# Nanobody variants against demethylmenaquinone methyltransferase

The target was demethylmenaquinone methyltransferase from Rhodobacterales.

Target sequence: MLTFDAEVTRILDNAYQGADITRRRRASFDALKPGPGEAILDVGCGNGLLTRELARAVGPEGQIIGIDPSDDMLSVAKEKCGAFDQVSFLRGVATDLPLDDAFADKAVSVQVFEYTDDIRAAAAEVLRCIKPGGMLVISDLHFGSFIWFSDVPDRMERMKSSRDQHFASGSIPERLPALLRSEGHLVEDVVPVTLVDHRLNPDGVAMMMMHLMRGFAIDQGHIDAAEAQAWFDQQVALARDGRFFFSITQFVCVARKSGLQEVS

Starting nanobody, numbered sequentially rather than by an antibody scheme: EVQLVESGGGLVQPGGSLRLSCAASGRTYDLLAMGWFRQAPGQEREFVALIILIIDITDYSDSAKGRFTISRDNAKNTVYLQMNSLKPEDTGVYFCAALSLSGGRKTYWGQGTQVTVSS

The two are predicted to dock like this:
Amino acid sequence: MLTFDAEVTRILDNAYQGADITRRRRASFDALKPGPGEAILDVGCGNGLLTRELARAVGPEGQIIGIDPSDDMLSVAKEKCGAFDQVSFLRGVATDLPLDDAFADKAVSVQVFEYTDDIRAAAAEVLRCIKPGGMLVISDLHFGSFIWFSDVPDRMERMKSSRDQHFASGSIPERLPALLRSEGHLVEDVVPVTLVDHRLNPDGVAMMMMHLMRGFAIDQGHIDAAEAQAWFDQQVALARDGRFFFSITQFVCVARKSGLQEVS
Amino acid sequence: EVQLVESGGGLVQPGGSLRLSCAASGRTYDLLAMGWFRQAPGQEREFVALIILIIDITDYSDSAKGRFTISRDNAKNTVYLQMNSLKPEDTGVYFCAALSLSGGRKTYWGQGTQVTVSS
């Protein structure tokens, strides 16, 4: 059965395999250090790009479980990972995972906590599924870290303020280390990945954010449609003039679940 | 919450041309992509062409490549399918599709427009 979402997802996979998206995925993978035979959770696995890389790393004796609330995304992920018998997919959310206690050696979550209202509950649920001494990697964009040039600065600040209201907190990455420590877990590292777009790349984060921010600001009544369109068009004009500049930082939080291993 | 209205179908001889239009209305600012599918009687609906509105990328089925062109008019929230060198096997109902980012990626469909290619 052919679906329009499936066709669009296939094309976007090609468009979003550019350097920015690949670098972000690589940073989370490298921090997780997946090894042969490991059982790993990919929480919010989306279209399965990271899941596929994890499957290669753990090999046929390992196990990867991808979890996502979107059936359409899971369908794409299943096709992408179809060659790997060690991969399975479940429908779920970060605050309610359909898995037993202490199932996995490691878990990774990319761009999930930024959409989660109760990050303490989400962290606790993911950690419940990890063995004592296991590893958790959480990667999210810090929406307070972006630098975004405009020569109409008052309008740009209104657009930024509108975007900040989309998330329960636009600064999730700066809160996670303290949250995890308050629960008794070790934070081993926090790795920054700064993305820069000075050309307004059609397959980049800035372009995607421009579309989504325009829509959100109009929908919420933060700015009228004509002014939101003028903002969008002015950013495109800056790119044509060679004056566009955007950056944002992703933070990769690397943690280890505390707890006493049973010792005989 | 998004409505799609197709137009431009009709009866045409083999080798002829038609231009289909799909006008989107309602909550259109969240649209990621628009495209065309077709369905012949007794057949499954098949992909014809799409355009990614965010990054302006197009794609075509093998049967459409070189003969069909998808384009858009952002000012009117309208996409077009220019169909040239039409063949009898192009006969079917052509459906417009739109994919919204809202609500976890929802697909909207038009009612379809009939294209008949016969000698």
């Amino acid at each position: 059965m052919l679906t329009f979402d499936a066709e669009v997802t296939r094309i976007l996979d090609n468009a979003y395999q550019g350097a920015d998206i690949t670098r972000r995925r690589r940073a989370s993978f490298d921090a997780l250090k997946p090894g042969p035979g490991e059982a790993i959770l990919d929480v919010g696995c989306g279209n399965g790009l990271l899941t596929r890389e994890l499957a290669r790393a753990v090999g046929p004796e390992g196990q990867i479980i991808g979890i996502d609330p979107s059936d359409d995304m899971l369908s794409v992920a299943k096709e992408k990972c179809g060659a790997f018998d060690q991969v399975s997919f479940l429908r779920g959310v970060a605050t309610d995972l359909p898995l037993d206690d202490a199932f996995a050696d490691k878990a990774v979550s990319v761009q999930v906590f930024e959409y989660t209202d109760d990050i303490r509950a989400a962290a606790a649920e993911v950690l419940r599924c990890i063995k004592p001494g296991g590893m958790l990697v959480i990667s999210d964009l810090h929406f307070g870290s972006f630098i975004w040039f405009s020569d109409v600065p008052d309008r740009m600040e209104r657009m930024k303020s509108s975007r900040d209201q989309h998330f329960a907190s636009g600064s999730i990455p700066e809160r996670l280390p303290a949250l995890l420590r308050s629960e008794g877990h070790l934070v081993e590292d926090v790795v920054p990945v700064t993305l820069v777009d000075h050309r307004l790349n059609p397959d980049g984060v800035a372009m995607m954010m421009m579309h989504l921010m325009r829509g959100f600001a109009i929908d919420q009544g933060h700015i009228d449609a004509a002014e939101a369109q003028a903002w969008f068009d002015q950013q495109v004009a800056l790119a044509r003039d060679g004056r566009f500049f955007f950056s944002i930082t992703q933070f990769v939080c690397v943690a280890r679940k505390s707890g006493l291993q049973e010792v005989s | 919450e998004v409505q799609l209205v197709e137009s431009g179908g009709g009866l045409v001889q083999p080798g002829g041309s038609l231009r289909l239009s799909c006008a989107a209305s309602g909550r259109t600012y969240d649209l990621l992509a628009m495209g065309w599918f077709r369905q012949a009687p007794g057949q499954e609906r098949e992909f014809v062409a799409l355009i990614i509105l965010i990054i302006d990328i197009t794609d075509y089925s093998d049967s459409a490549k070189g003969r069909f062109t998808i384009s858009r008019d952002n000012a009117k929230n309208t996409v077009y399918l220019q169909m040239n060198s039409l063949k009898p096997e192009d006969t079917g109902v052509y459906f417009c599709a739109a994919l919204s980012l809202s609500g976890g990626r929802k697909t909207y469909w038009g009612q379809g427009t009939q294209v008949t290619v016969s000698s």

Every structure and binding effect described here is a computed estimate, and none was measured.

## Variant 1

With the binder's Ile54 changed to Tyr and Leu101 to Phe, the target was predicted to be held more tightly. In CDR2, Ile54 had packed against the target's Met207, Met208 and His211, with a backbone hydrogen bond to His211. In CDR3, Leu101 had grazed the target's Leu212. Neither new ring made a steady contact, so the contacts left the gain unexplained. Both changes went into the running best.

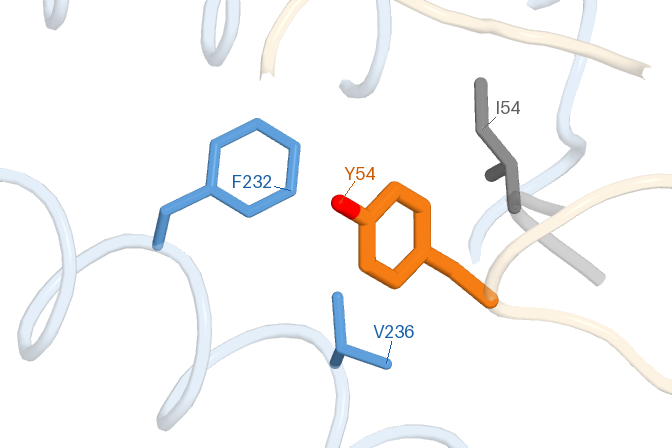
Ile54 to Tyr, overlaid near the target's Phe232 and Val236, with the old side chain gray, the new one orange and target residues blue. Here and below, any dashes link polar atoms that lie close in one sampled model; the text counts only contacts that most of the models share.

## Variant 2

Changing Tyr29 to Asn and Ile57 to Asn brought a predicted loss in binding. Tyr29 in CDR1 had made no lasting contact, and Ile57 in CDR2 had only brushed the target's Ile11. The variant could not be placed reliably on the target, leaving the cause unclear, and it was dropped.

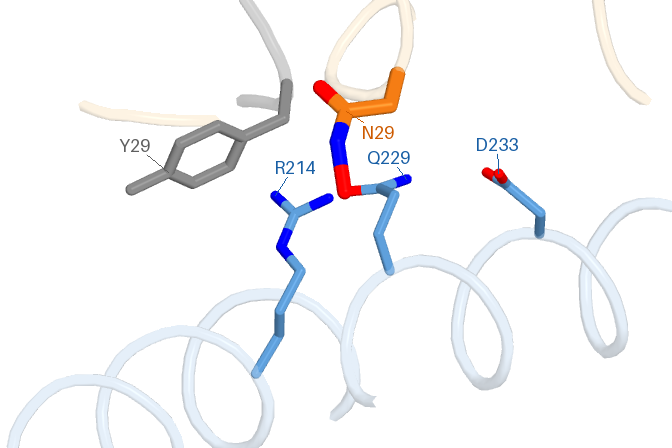
Tyr29 to Asn, with the target's Arg214, Gln229 and Asp233.

## Variant 3

The predicted effect of Leu32 to Ile was that binding got neither stronger nor weaker. This CDR1 residue traded packing on the target's Val8 and Leu12 for packing on His211, while the binder's Phe101 picked up the target's Leu212. The new contacts may have offset the old. The running best kept Leu32.

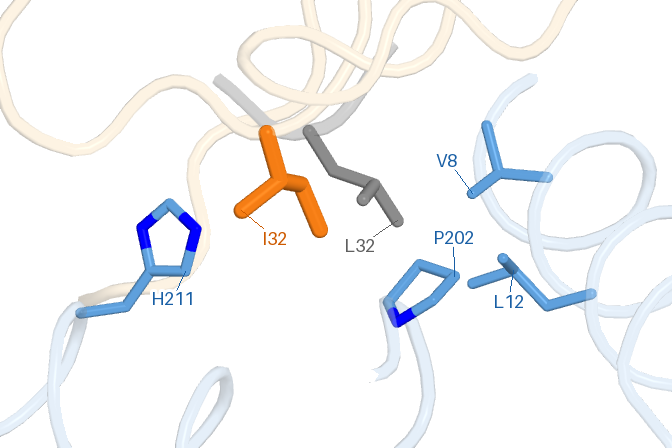
Leu32 to Ile, with the target's Val8, Leu12, Pro202 and His211.

## Variant 4

Tyr29 to Leu and Leu31 to Arg, applied together, yielded a looser binder in the prediction. Neither CDR1 residue had touched the target consistently, and the variant's placement was uncertain, so the contacts offered no explanation. Both variants that replaced Tyr29 had lost ground, though each carried a second change. This pair was discarded.

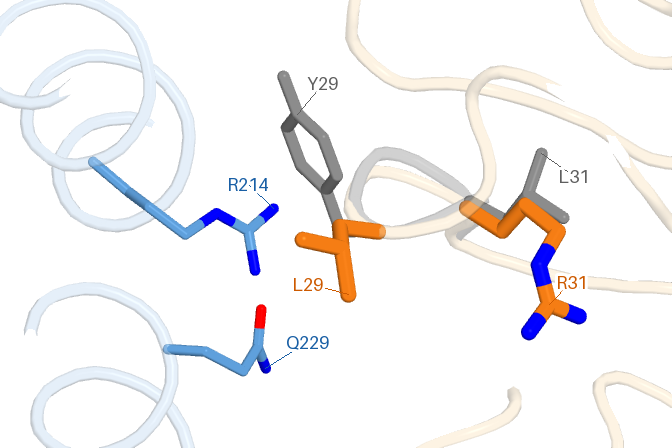
Tyr29 to Leu and Leu31 to Arg, overlaid near the target's Arg214 and Gln229.

## Variant 5

What Thr107 to Trp did, basically, was reduce predicted binding sharply. Thr107 in CDR3 had packed on the target's Phe4, a ring also surrounded by the binder's Ala33, Phe37, Leu50, Ala97 and Leu99. With Trp, no dependable binding arrangement emerged. Its bulky indole probably crowded a pocket that was already filled, and Thr107 stayed.

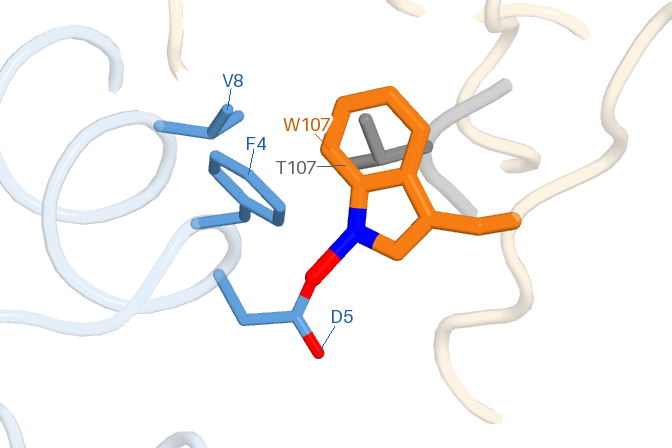
Thr107 to Trp, with the target's Phe4, Asp5 and Val8.

## Variant 6

With Ala33 changed to Thr and Tyr54 to Arg, the target was expected to be held far more weakly. Ala33 in CDR1 had sat against the target's Phe4 and Val8, whereas Tyr54 had no stable partner. The variant's position on the target was unresolved. A branched, polar Thr might have fitted poorly between those hydrophobic groups, but Arg54 could also have been responsible. Neither was kept.

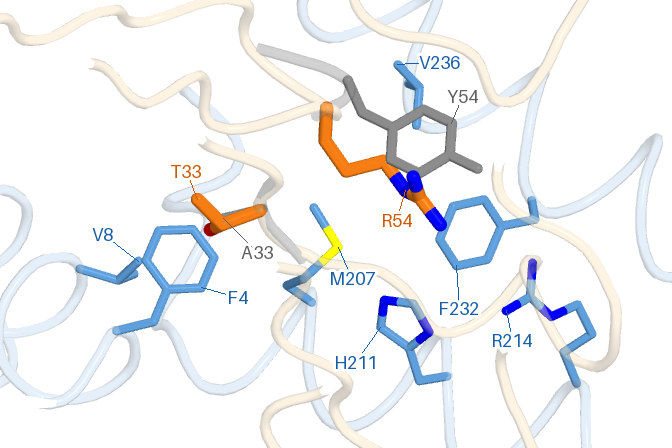
Ala33 to Thr and Tyr54 to Arg, overlaid near the target's Phe4, Val8, Met207 and His211.

## Variant 7

For Asp30 to Thr with Thr107 to His, the computed consequence was a loss in binding. Asp30 in CDR1 had lacked a steady contact, while Thr107 had lain against the target's Phe4. No trustworthy complex was obtained. Like Trp, His may have been too large at 107, although the second change prevented a firm conclusion. The pair was set aside.

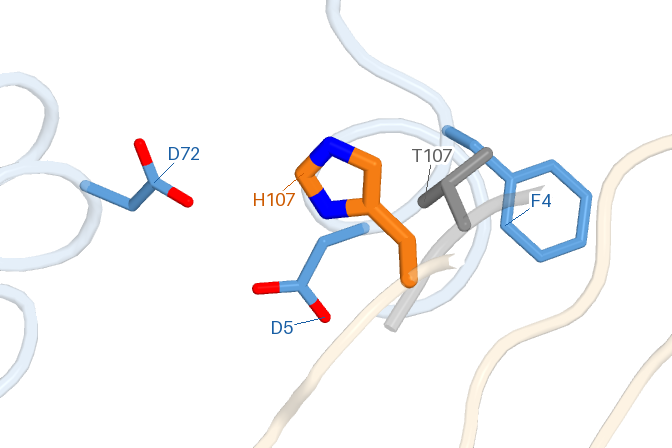
Thr107 to His, with the target's Phe4, Asp5 and Asp72.

## Variant 8

The predicted effect of Asp30 to Glu and Ile52 to Leu was that binding got weaker. Asp30 had no regular partner, and Ile52 in CDR2 had packed on the target's Leu12. How the variant would dock was unclear. Both changes preserved chemical character, so side-chain length or branching may have mattered. The running best was unchanged.

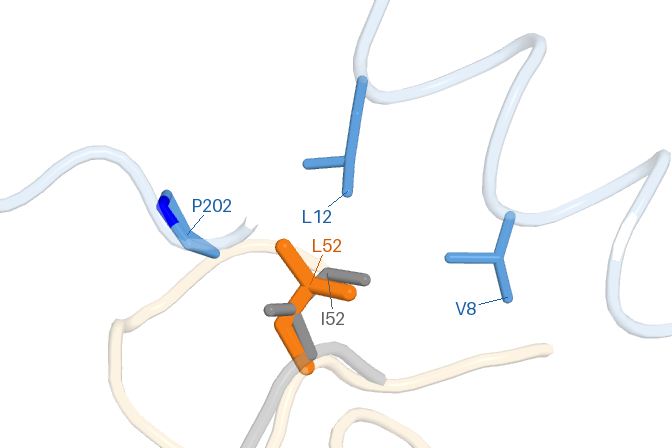
Ile52 to Leu, overlaid near the target's Val8, Leu12 and Pro202.

## Variant 9

Gly35 to Ala and Asp59 to Tyr yielded a much looser predicted binder. Gly35 in CDR1 had just reached the target's Phe4. Asp59 in CDR2 had formed a salt bridge with the target's Arg10 and packed on Ile11. The variant found no convincing fit and was dropped. Losing the charge pair, adding a methyl beside Phe4, or both could have accounted for this.

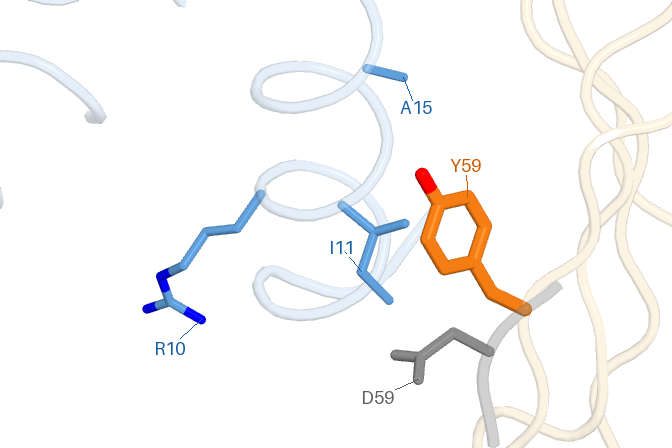
Asp59 to Tyr, with the target's Arg10, Ile11 and Ala15.

## Variant 10

What Phe101 to Ser did was reduce predicted binding. Phe101 had shown no persistent contact in the running best, and the Ser variant could not be positioned with confidence, so no lost contact explained the result. The change came alone, however, suggesting that a large hydrophobic side chain served this CDR3 position better than a small polar one. Phe101 remained.

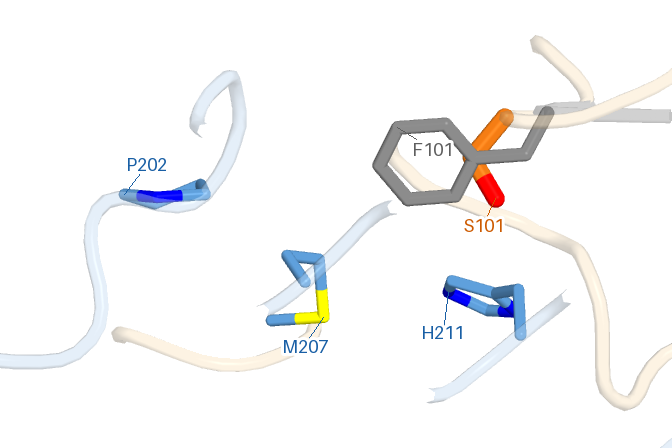
Phe101 to Ser, overlaid near the target's Pro202, Met207 and His211.

## Variant 11

With Arg105 changed to Asn, the modelled hold on the target was far weaker. Arg105 in CDR3 had packed against the target's Asp5, formed a salt bridge with it and hydrogen-bonded to Thr9. The variant had no well-defined placement. Short, neutral Asn could not supply the charge pair and probably lacked the reach for both partners, so Arg105 was retained.

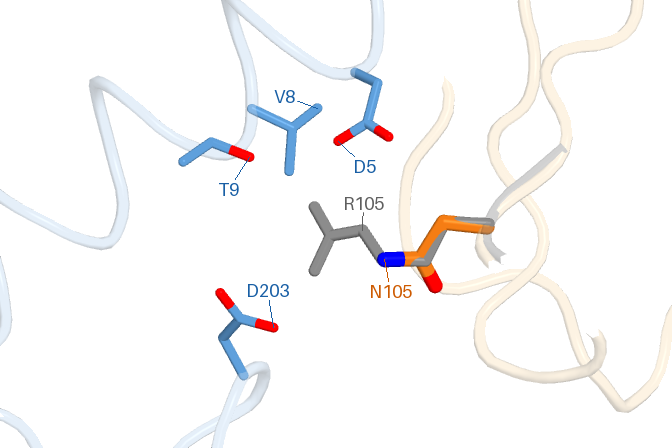
Arg105 to Asn, overlaid near the target's Asp5, Val8, Thr9 and Asp203.

## Variant 12

Combining Asp30 to Tyr with Arg105 to Asn meant a predicted loss in binding. Asp30 had no firm contact to give up, but the arginine that engaged the target's Asp5 and Thr9 was again gone, and the docking was again uncertain. The drop was smaller than with Asn105 alone, hinting that Tyr30 compensated in part. Neither change was carried forward.

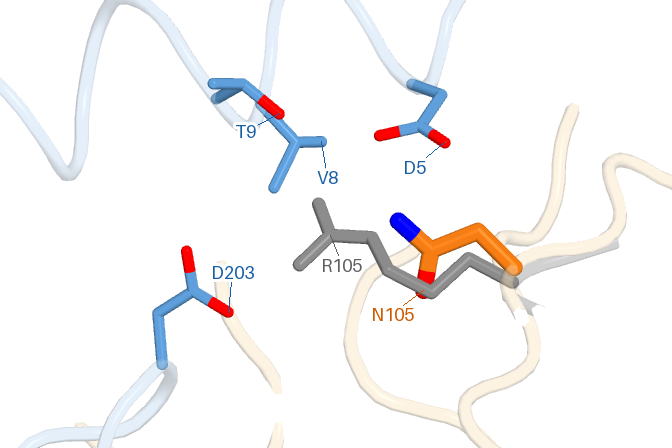
Arg105 to Asn in this variant, overlaid near the target's Asp5, Val8, Thr9 and Asp203.

## Variant 13

The expected effect of Ile57 to Arg was that binding got much stronger. Where Ile57 had skimmed the target's Ile11, Arg packed against it, presumably using its long aliphatic stem. Its positive tip may also have suited the target's nearby Asp203.

CDR1 contacts changed too. The binder's Asp30 gained a hydrogen bond to the target's His166, and Leu31 a backbone hydrogen bond to His211. The binder's Leu32 left the target's Val8 and packed on Met208. Some of the benefit therefore seemed to come from the whole binder settling differently. This variant became the running best.

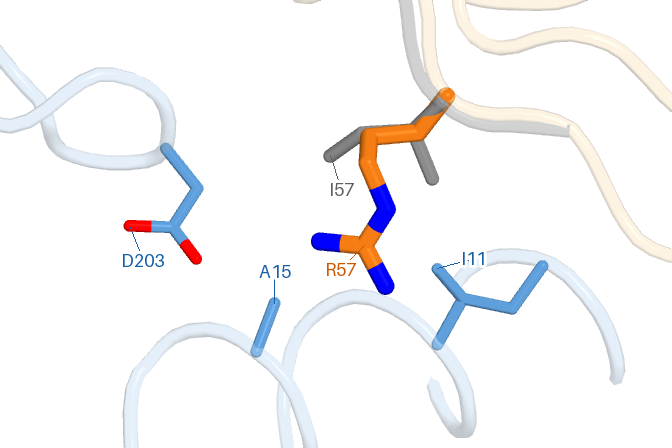
Ile57 to Arg, overlaid near the target's Ile11, Ala15 and Asp203.

## Variant 14

Ile55 to Asn and Ser102 to Asp, applied to this binder, yielded tighter predicted binding. Ile55 in CDR2 had packed on the target's Pro202 and Asp203. Asn still packed on Pro202 and added hydrogen bonds to its backbone and to Asp203, as an amide beside a polar loop can. In CDR3, Asp102 lost the hydrogen bond Ser had made to the target's His166, while the binder's Phe101 gained packing on the target's Tyr115. Asn55 looked the likelier contributor, but neither change was tested alone. Both joined the running best.

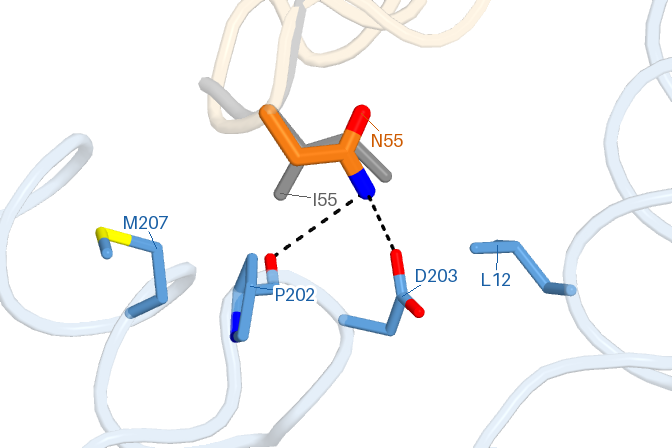
Ile55 to Asn, with the target's Leu12, Pro202, Asp203 and Met207.

## Variant 15

What Leu50 to Lys and Arg105 to Lys did was lower predicted binding. Leu50 in CDR2 had packed on the target's Phe4, Glu7, Val8 and Ile11. In a shifted complex, Lys50 packed on the target's Ile11 and Leu12 and hydrogen-bonded to the Ile11 backbone. Lys105 left the target's Asp5 and Thr9 for a salt bridge with Asp13 and packing on Tyr16.

The binder's framework residues Phe37, Arg45 and Phe47 found new partners, but its Ala33 lost the target's Phe4 and Val8. The new contacts apparently did not repay the disrupted hydrophobic core, and the variant was dropped.

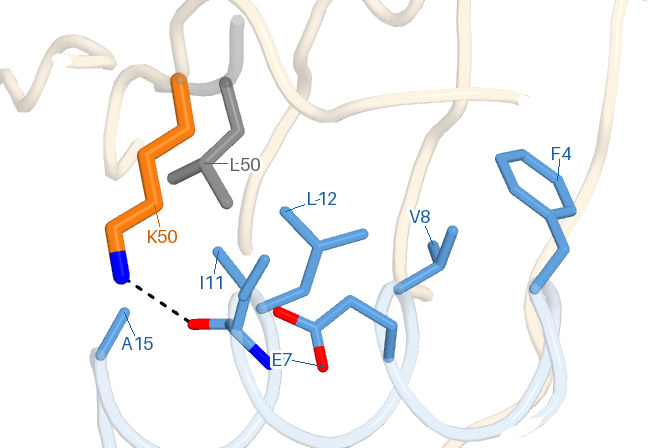
Leu50 to Lys, with the target's Phe4, Glu7, Val8, Ile11, Leu12 and Ala15.

## Variant 16

With Leu50 changed to Glu and Leu99 to Trp, the target was predicted to be held more weakly. Both leucines had packed on the target's Phe4 and Val8, and the binder shifted once they were replaced. Glu50 formed a salt bridge with the target's Arg10, hydrogen-bonded to Asn14 and packed on Ile11. Trp99 in CDR3 lay against the target's Ile11 and Leu12.

The binder's Leu32, Ile52 and Tyr54 made new contacts around target residues 14 to 16, but Ala33 again lost its packing. Either charge at position 50 seemed unwelcome, though both came with a second change. The pair was not kept.

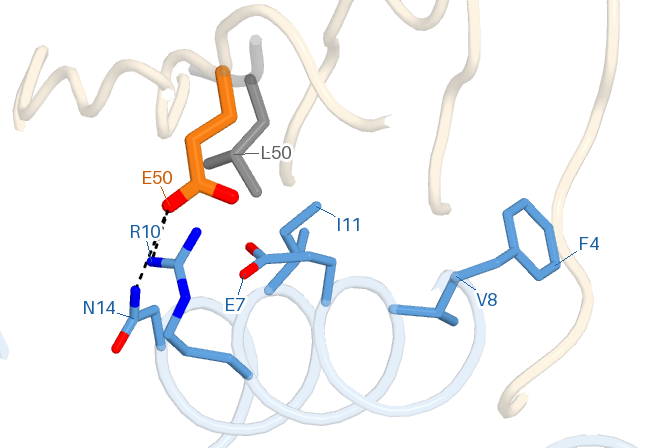
Leu50 to Glu, with the target's Phe4, Glu7, Val8, Arg10, Ile11 and Asn14.

## What the predictions favor

The best design overall was variant 14, carrying Ile54 to Tyr, Ile55 to Asn, Ile57 to Arg, Leu101 to Phe and Ser102 to Asp. Its interface was confidently modelled, and its predicted binding was far stronger than at the start.

Final sequence: EVQLVESGGGLVQPGGSLRLSCAASGRTYDLLAMGWFRQAPGQEREFVALIILYNDRTDYSDSAKGRFTISRDNAKNTVYLQMNSLKPEDTGVYFCAALSFDGGRKTYWGQGTQVTVSS

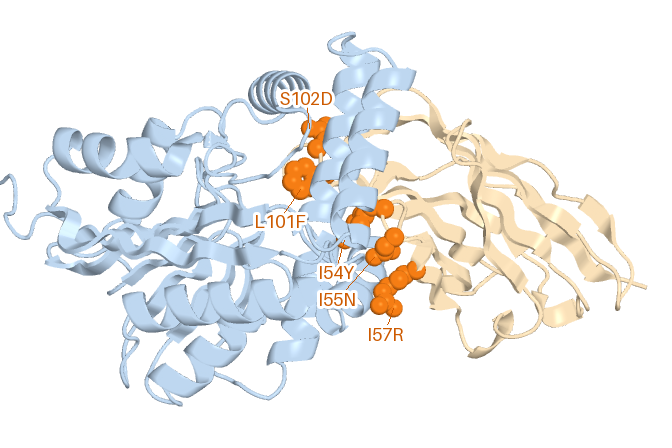
The final complex, with the target pale blue, the binder pale orange and side chains that differ from the start as orange spheres.

The predictions favored a snug, largely hydrophobic cradle for the target's N-terminal helix. The binder's Ala33, Phe37, Leu50, Ala97, Leu99 and Thr107 enclosed the target's Phe4, with Ile52 helping to cover Val8. Complementary charges lined the edge, where the binder's Arg105 met the target's Asp5 and Thr9, and its Asp59 met the target's Arg10.

The target's loop at Pro202 and Asp203 suited hydrogen-bond donors and a long positive side chain. The binder's Asn55 bonded to both residues, and in the final complex its Arg57, the clearest single gain, bridged to Asp203 while packing on the target's Ile11.

Aromatic side chains covered a second patch, through contacts that had not been steady in variant 1. The binder's Tyr54 packed on the target's Met207, Met208 and His211, its Phe101 on Tyr115, Phe167 and Leu212, and its Tyr29 on Gly215, Phe216 and Asp219.

The firmest things to avoid, each shown by a lone change, were great bulk at binder position 107, a small polar residue at 101 and a short neutral one at 105. Paired changes also argued, less surely, against charge at 50, larger residues at 33, 35 or 99, and giving up Tyr29 or Asp59.